# Shaping a minibinder against a bacterial oxidase-domain protein

The starting design is a 64-residue minibinder with a helix and three strands, and it has no well-defined position on its target, a bacterial pyridoxamine 5'-phosphate oxidase N-terminal domain-containing protein. All structures and binding effects here are computed, with nothing measured experimentally.

Target sequence: MTMVLPDNVKKFLSKPNFAVVATVSPSGRPQATPVWFMLDGDDILINTAKGRVKLRNLHANPRVSLAIVDRDNPYAYVQIQGTVTGFDEKNGARDIDRLSVRYRGEKYNYQSGNTPADRVSVRIKPTGFSGIR

Starting design: VEVELDESDDEARKAAILVAFLNDGRADFLIEYKTDPNGDIYFYVTFRDRRTGKTYLLRLKLEP

Here is the predicted structure of the unmutated complex.
């Protein structure tokens, strides 16, 4: 049975804080990277690019963890366990633009060598959470 | 007792430590975000292992 995050946790997640996303390789090697994220209903949406280690890891093992810390209060944080339920290449470019507007106030700048066709949205359904305040 | 990881250390080792602490729930941690003059955002993550008292410091660059 899928988990729905409580309203107070969703309120915390509605702020444009950064998430550290944790993934594991097929051989069990862990990776953690900072990402932009947003809520989409009861799910968490992140965006990455083709060729990134985290994307290969999530294709092989959909189990994922996120740590989100309040930018203005480093003692306020939420940890979320989740499972990837979808990879969306069709809307990848749209979604990185939405994330870029949320965090930077402008569309995503592709000067880093990736293209709109490379972007992939990753949908994460929460399965657990914890927090320290 | 504190053990610091150098910023030049392998990103995979830094990630492994962070993931282990997140999955185990056994650490206290503090994360600070800092923006450099170029607008790049860095995470300075301090963990304290509750069982051993060891402290780790990681610096991660946000790359969307």
């Amino acid at each position: 049975m899928t988990m729905v995050l409580p309203d107070n946790v969703k309120k915390f997640l509605s702020k444009p804080n950064f998430a550290v996303v944790a993934t594991v390789s097929p051989s069990g090697r862990p990776q953690a990277t900072p990402v932009w994220f947003m809520l989409d209903g009861d799910d968490i949406l992140i965006n990455t690019a083709k060729g990134r280690v985290k994307l290969r890891n999530l294709h092989a093992n959909p189990r994922v963890s996120l740590a989100i810390v309040d930018r203005d209060n480093p003692y306020a944080y939420v940890q979320i366990q989740g499972t990837v339920t979808g990879f969306d290449e069709k809307n990848g470019a749209r979604d990185i633009d939405r994330l870029s507007v949320r965090y930077r106030g402008e569309k995503y700048n592709y000067q880093s060598g990736n293209t709109p066709a490379d972007r992939v949205s990753v949908r994460i359904k929460p399965t657990g959470f914890s927090g320290i305040r | 007792v504190e053990v610091e990881l150098d910023e030049s250390d392998d990103e995979a080792r830094k990630a492994a430590i962070l993931v282990a602490f997140l999955n185990d729930g056994r650490a206290d941690f503090l994360i600070e975000y800092k923006t450099d003059p170029n607008g790049d955002i860095y995470f300075y993550v301090t963990f304290r292992d509750r069982r051993t008292g060891k402290t780790y410091l990681l610096r991660l660059k946000l790359e969307p």

Each mutant is built on the current lead, initially the starting design, and compared with it. Residues belong to the binder unless marked as the target's.

## 1. D10Y, A12Q, I41Q, L62H

Together, D10Y, A12Q, I41Q and L62H leave predicted affinity about the same. Two loop positions gain rings, while the helix and second strand gain polar amides. No clear binding mode emerges, so the starting design stays.

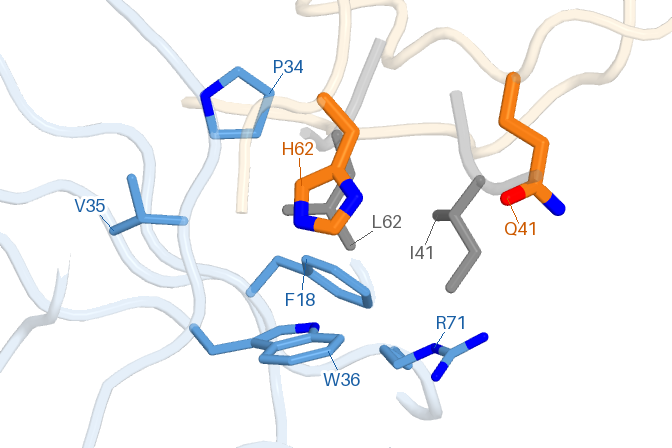
L62H and I41Q, with old side chains gray and new ones orange, near target F18, P34, W36 and R71 in blue. Each close-up shows one of several predicted models, with close polar atoms joined by dashes; some don't hold up in repeat predictions, and the text doesn't count them.

## 2. K61I

K61I makes no appreciable difference to predicted binding. Trading a positive charge for a branched hydrocarbon on the third strand leaves the placement unresolved, and the substitution is dropped.

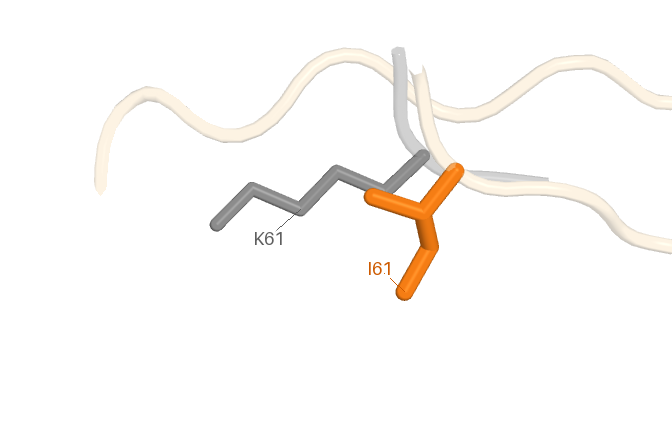
K61I, with no target residue close enough to draw.

## 3. A15I, F29L

The A15I and F29L mutant comes out level in the prediction. The helix gains bulk and the first strand loses a ring, with no reliable contacts to interpret. Neither change is kept.

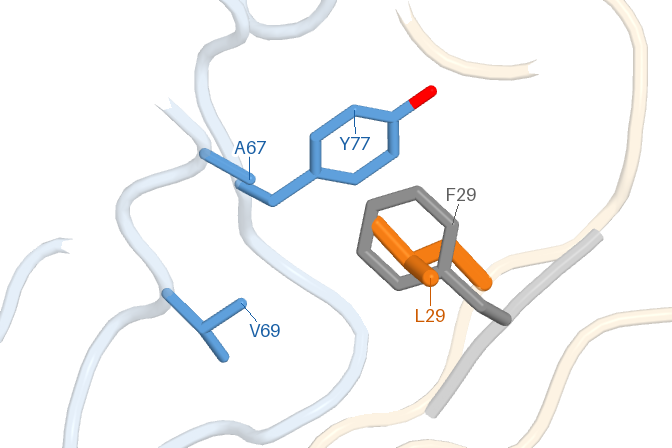
F29L beside target A67, V69 and Y77.

## 4. N23L

With N23L, the design is expected to bind about as well as before. Replacing this helix amide with a similarly sized hydrophobic group does not by itself settle the binder, and the current lead stands.

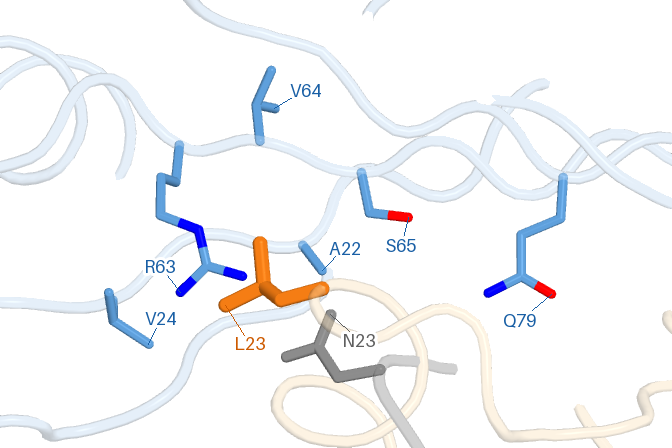
N23L near target A22, V24, R63 and S65.

## 5. L22E, F29L, K61E, E63L

Combining L22E, F29L, K61E and E63L is predicted to weaken binding. The helix and third strand acquire acids, while a loop loses one. Neither design docks convincingly, so contacts cannot explain the decline. The set is discarded.

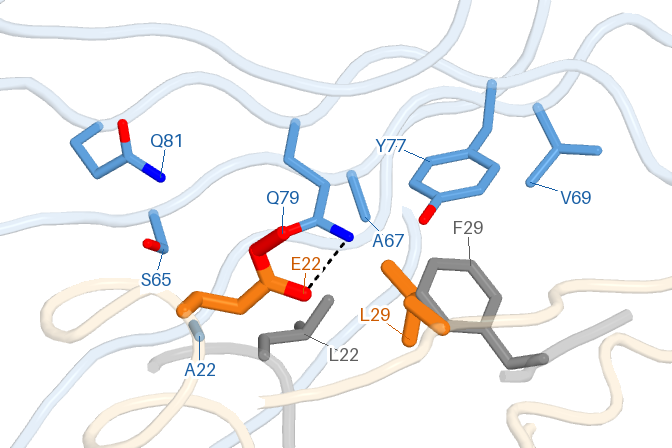
F29L and L22E near target A22, S65, A67 and Y77.

## 6. A16V, L22E, F29V, L30Y

Predicted affinity decreases with A16V and L22E in the helix plus F29V and L30Y in the first strand. L22E also appears in mutant 5, hinting that charge is unwelcome there, but it is never isolated and the placement remains uncertain. The starting design stays.

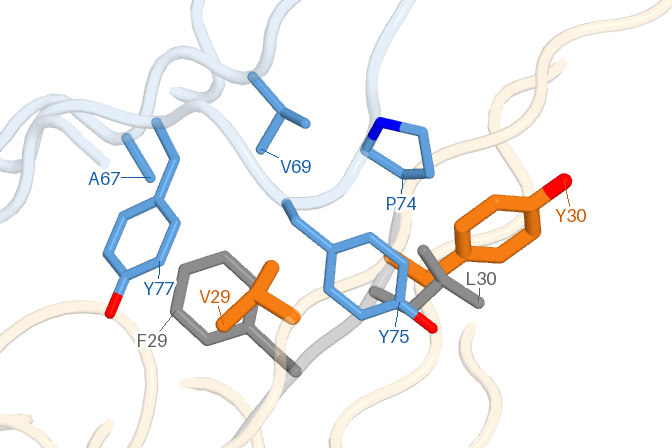
F29V and L30Y near target V69, P74, Y75 and Y77.

## 7. Y33H

Y33H is predicted to strengthen binding. A defined interface now appears, with H33 on the first strand resting against target F18. The smaller ring may fit where tyrosine could not, although there is no reliable earlier arrangement to compare. This mutant becomes the current lead.

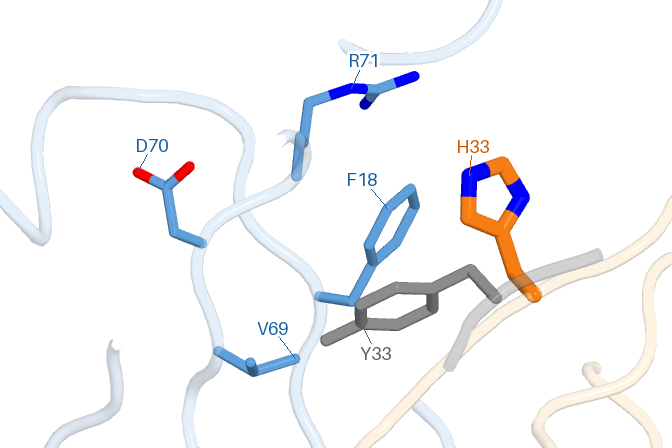
Y33H beside target F18, V69 and R71.

## 8. L22Y

L22Y comes out behind in the prediction. Leucine on the helix lies against target A67, whereas the tyrosine mutant has no dependable placement. The larger, hydroxyl-bearing ring probably fits this spot poorly, and L22 stays.

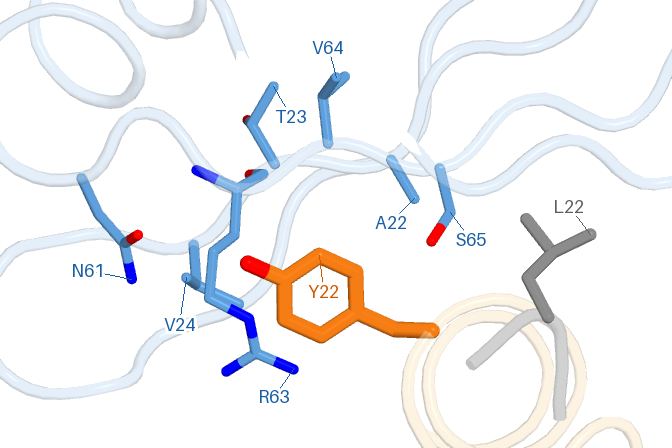
L22Y laid onto the earlier design's pose, near target A22, V24 and S65.

## 9. L62V

The L62V mutant is expected to be a weaker binder. Loop residue L62 touches target P34, V35 and W36, and with valine the docking becomes uncertain. Valine is hydrophobic but shorter, suggesting that reach matters here. Leucine is retained.

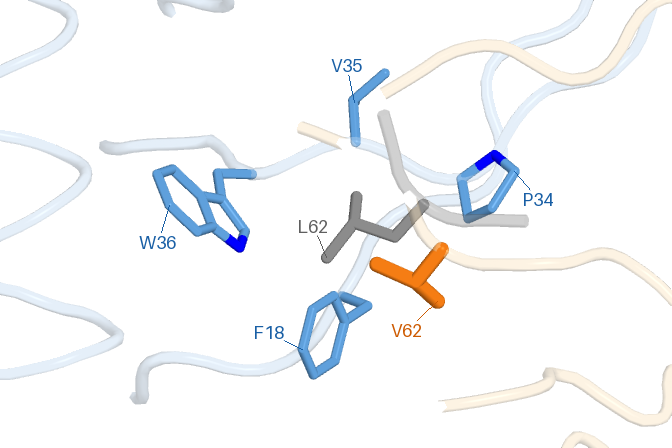
L62V beside target P34, V35 and W36.

## 10. F29Y

F29Y lowers predicted affinity. F29 on the first strand leans against target Y77, and adding just a hydroxyl leaves the complex unresolved. That group may crowd the site or be buried without a partner. The current lead is unchanged.

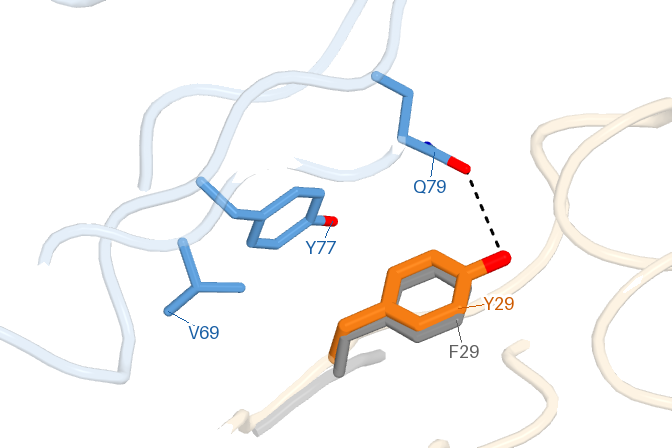
F29Y near target V69, Y77 and Q79.

## 11. L18F, V19I, L60V, L62Y

L18F, V19I, L60V and L62Y are jointly predicted to weaken binding. In the current lead, L18 grazes target V20 and A32, V19 meets target A22 and P30, and L60 and L62 both touch target P34. The mutant loses this defined arrangement, perhaps through mismatched shapes. No single substitution can be blamed, and none is kept.

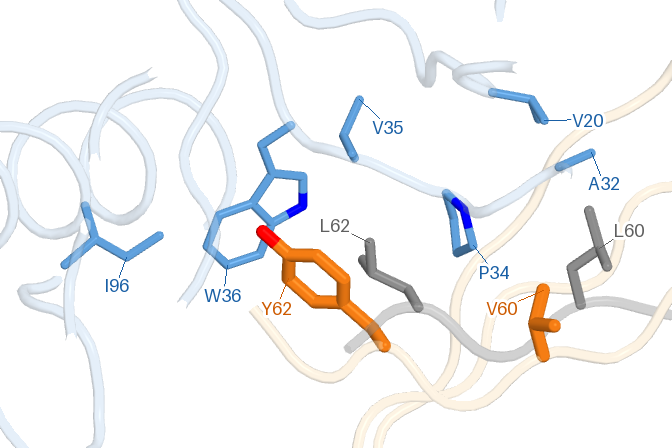
L62Y and L60V near target V20, A32, P34 and W36.

## 12. F29L, L30V

Predicted affinity increases with F29L and L30V. Both smaller side chains keep their partners: target Y77 for L29, and target P74 and Y75 for V30. Nearby, I31 gains a backbone-to-backbone hydrogen bond with target P74, which E32 now also touches. The trimming may let the first strand settle closer. The pair shares the credit and is carried forward.

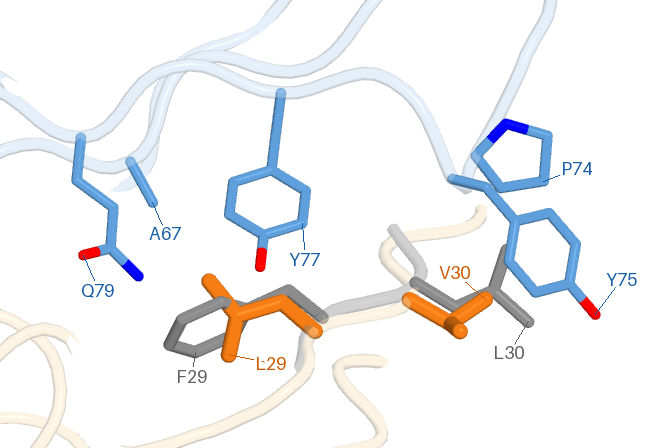
F29L and L30V beside target P74, Y75 and Y77.

## 13. L62E, P64E

L62E with P64E falls far behind in the prediction. L62 covers target P34, V35 and W36, while P64 sits against target W36 and Y108 and hydrogen-bonds through its backbone to target R52, Y108 and R119. With glutamates, no clear binding mode survives, plausibly because charges suit these nonpolar contacts poorly. Both are rejected.

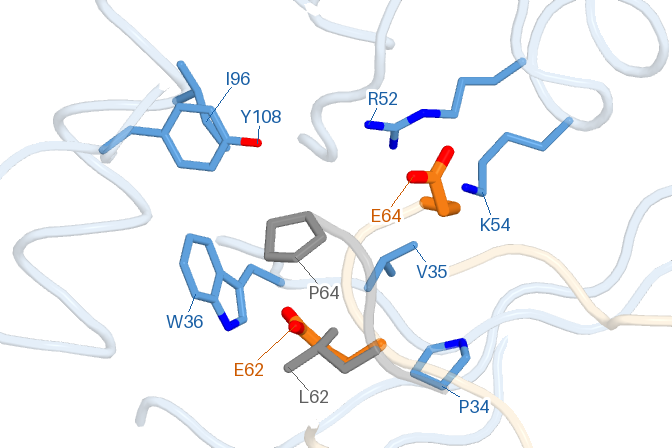
P64E and L62E laid onto the earlier design's pose, near target P34, W36, R52 and Y108.

## 14. E2K, L5R, D28E, L62S

The mutant carrying E2K, L5R, D28E and L62S is expected to be a much weaker binder. Its placement is unresolved. In the current lead, loop residues E2 and L5 make no lasting target contact and D28 only brushes target Y77. Losing the hydrophobic L62 is therefore the likeliest cause, though it is not isolated. The set is dropped.

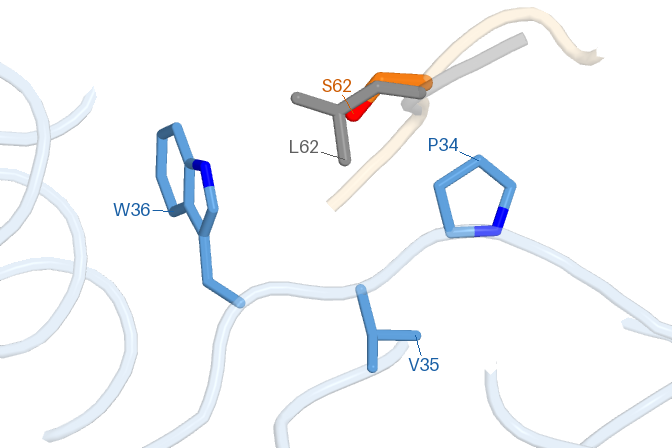
L62S beside target P34, V35 and W36.

## 15. A15V, L29Y, V30W, I31W

Predicted binding weakens with A15V, L29Y, V30W and I31W. The binder stays docked, but Y29 shifts from target Y77 to V69, W30 loses target Y75, and W31 lacks the backbone bond to target P74. H33 also parts from target F18 and R71. New contacts, including V15 with target A32 and E63 with target P34 and R52, apparently do not compensate. The large rings probably displace the first strand, and the current lead stands.

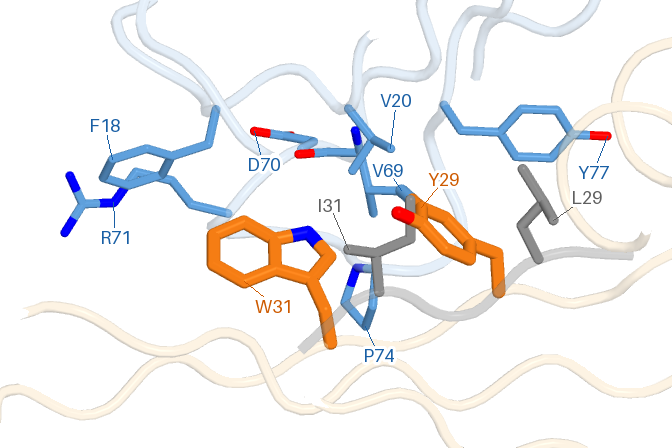
I31W and L29Y near target F18, V69, P74 and Y77.

## 16. E7G, F21A, N23L, F43L

E7G, F21A, N23L and F43L together are predicted to strengthen binding greatly. On the helix, position 23 exchanges a hydrogen bond to target S65 for packing and a backbone hydrogen bond with target R63, whose long side chain offers a nonpolar stem. On the second strand, L43 keeps target F18 and P34 but releases target V20. Neither G7 nor A21 makes steady contact, though F21 skimmed target Q79.

Elsewhere, V19 reaches target A32 as L60 leaves it, I41 meets target F18, and the A27 backbone bonds to target Q79. The binder seems to reseat. N23L alone was neutral in the starting design, so no individual credit is possible. All four enter the current lead.

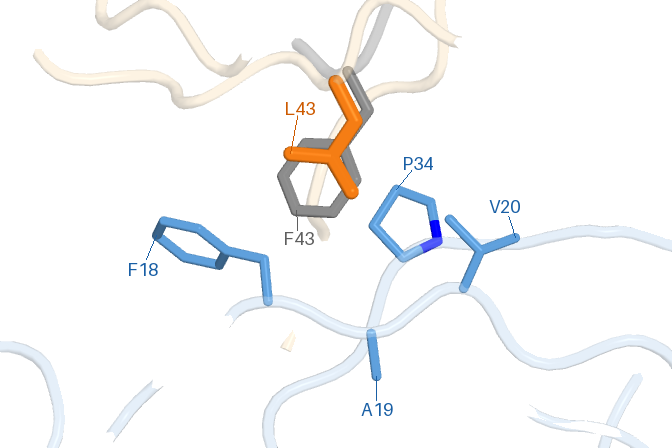
F43L beside target F18, V20 and P34.

## 17. L22F, I31L

Predicted affinity drops sharply with L22F and I31L. L22 touches target A22 and makes a backbone hydrogen bond to target S65, while I31 contacts target V69 and bonds to the backbone of target P74. The mutant cannot be placed reliably. As with L22Y, a ring may be too bulky, though altered branching at position 31 could contribute. Neither is kept.

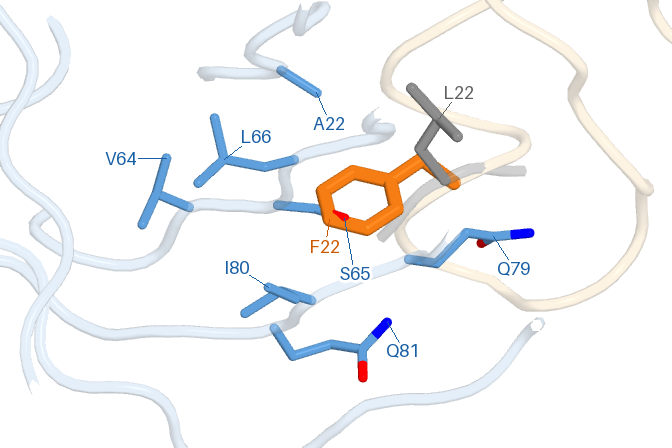
L22F laid onto the earlier design's pose, near target A22, S65 and Q81.

## 18. V19A

V19A comes out ahead in the prediction. Alanine keeps target P30, Q31 and A32 but gives up target A22. L23 now reaches target A22 and V24, and L18 meets target A32, while A16 loses target P30. A smaller side chain may let the neighbouring leucines approach more closely. The substitution is kept.

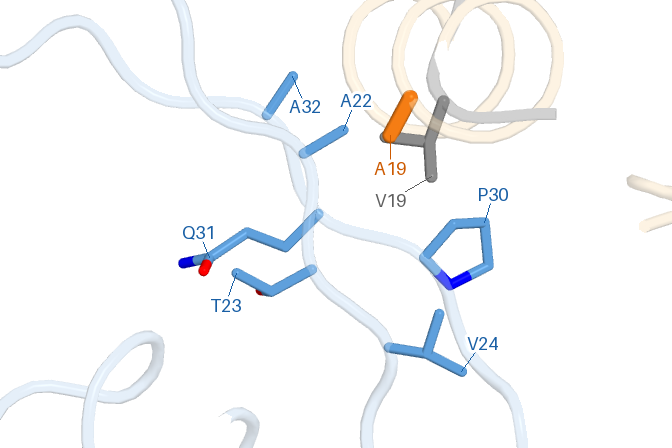
V19A near target A22, P30, Q31 and A32.

## What this target wants from a binder

Mutant 18 is the best design overall and is predicted to bind far better than the start. It carries E7G, V19A, F21A, N23L, F29L, L30V, Y33H and F43L.

Final design: VEVELDGSDDEARKAAILAAALLDGRADLVIEHKTDPNGDIYLYVTFRDRRTGKTYLLRLKLEP

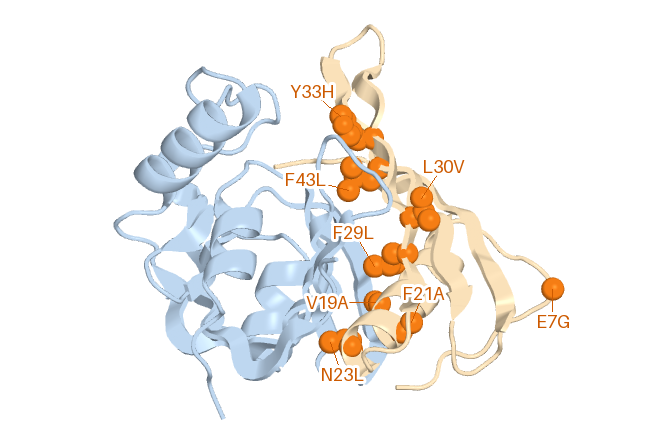
The final complex, with the target pale blue, the binder pale orange and side chains that differ from the start as orange spheres.

The predictions favor compact hydrophobic side chains, supported by backbone hydrogen bonds. On the helix, they favor a small A19 against target P30 to A32, with L22 and L23 around target A22. Beside them, D24 forms a salt bridge with target R63.

On the first strand, they favor aliphatic L29, V30 and I31 along target Y77, Y75, P74 and V69, and histidine over tyrosine at position 33. I41, L43, L60, L62 and P64 together cover target F18, V20, P34, W36 and Y108.

The modelled results argue against rings at position 22, tyrosine at 29, and shortening L62. Evidence from combined substitutions also discourages tryptophans at 30 and 31, acids at 22, 62 and 64, and serine or tyrosine at 62.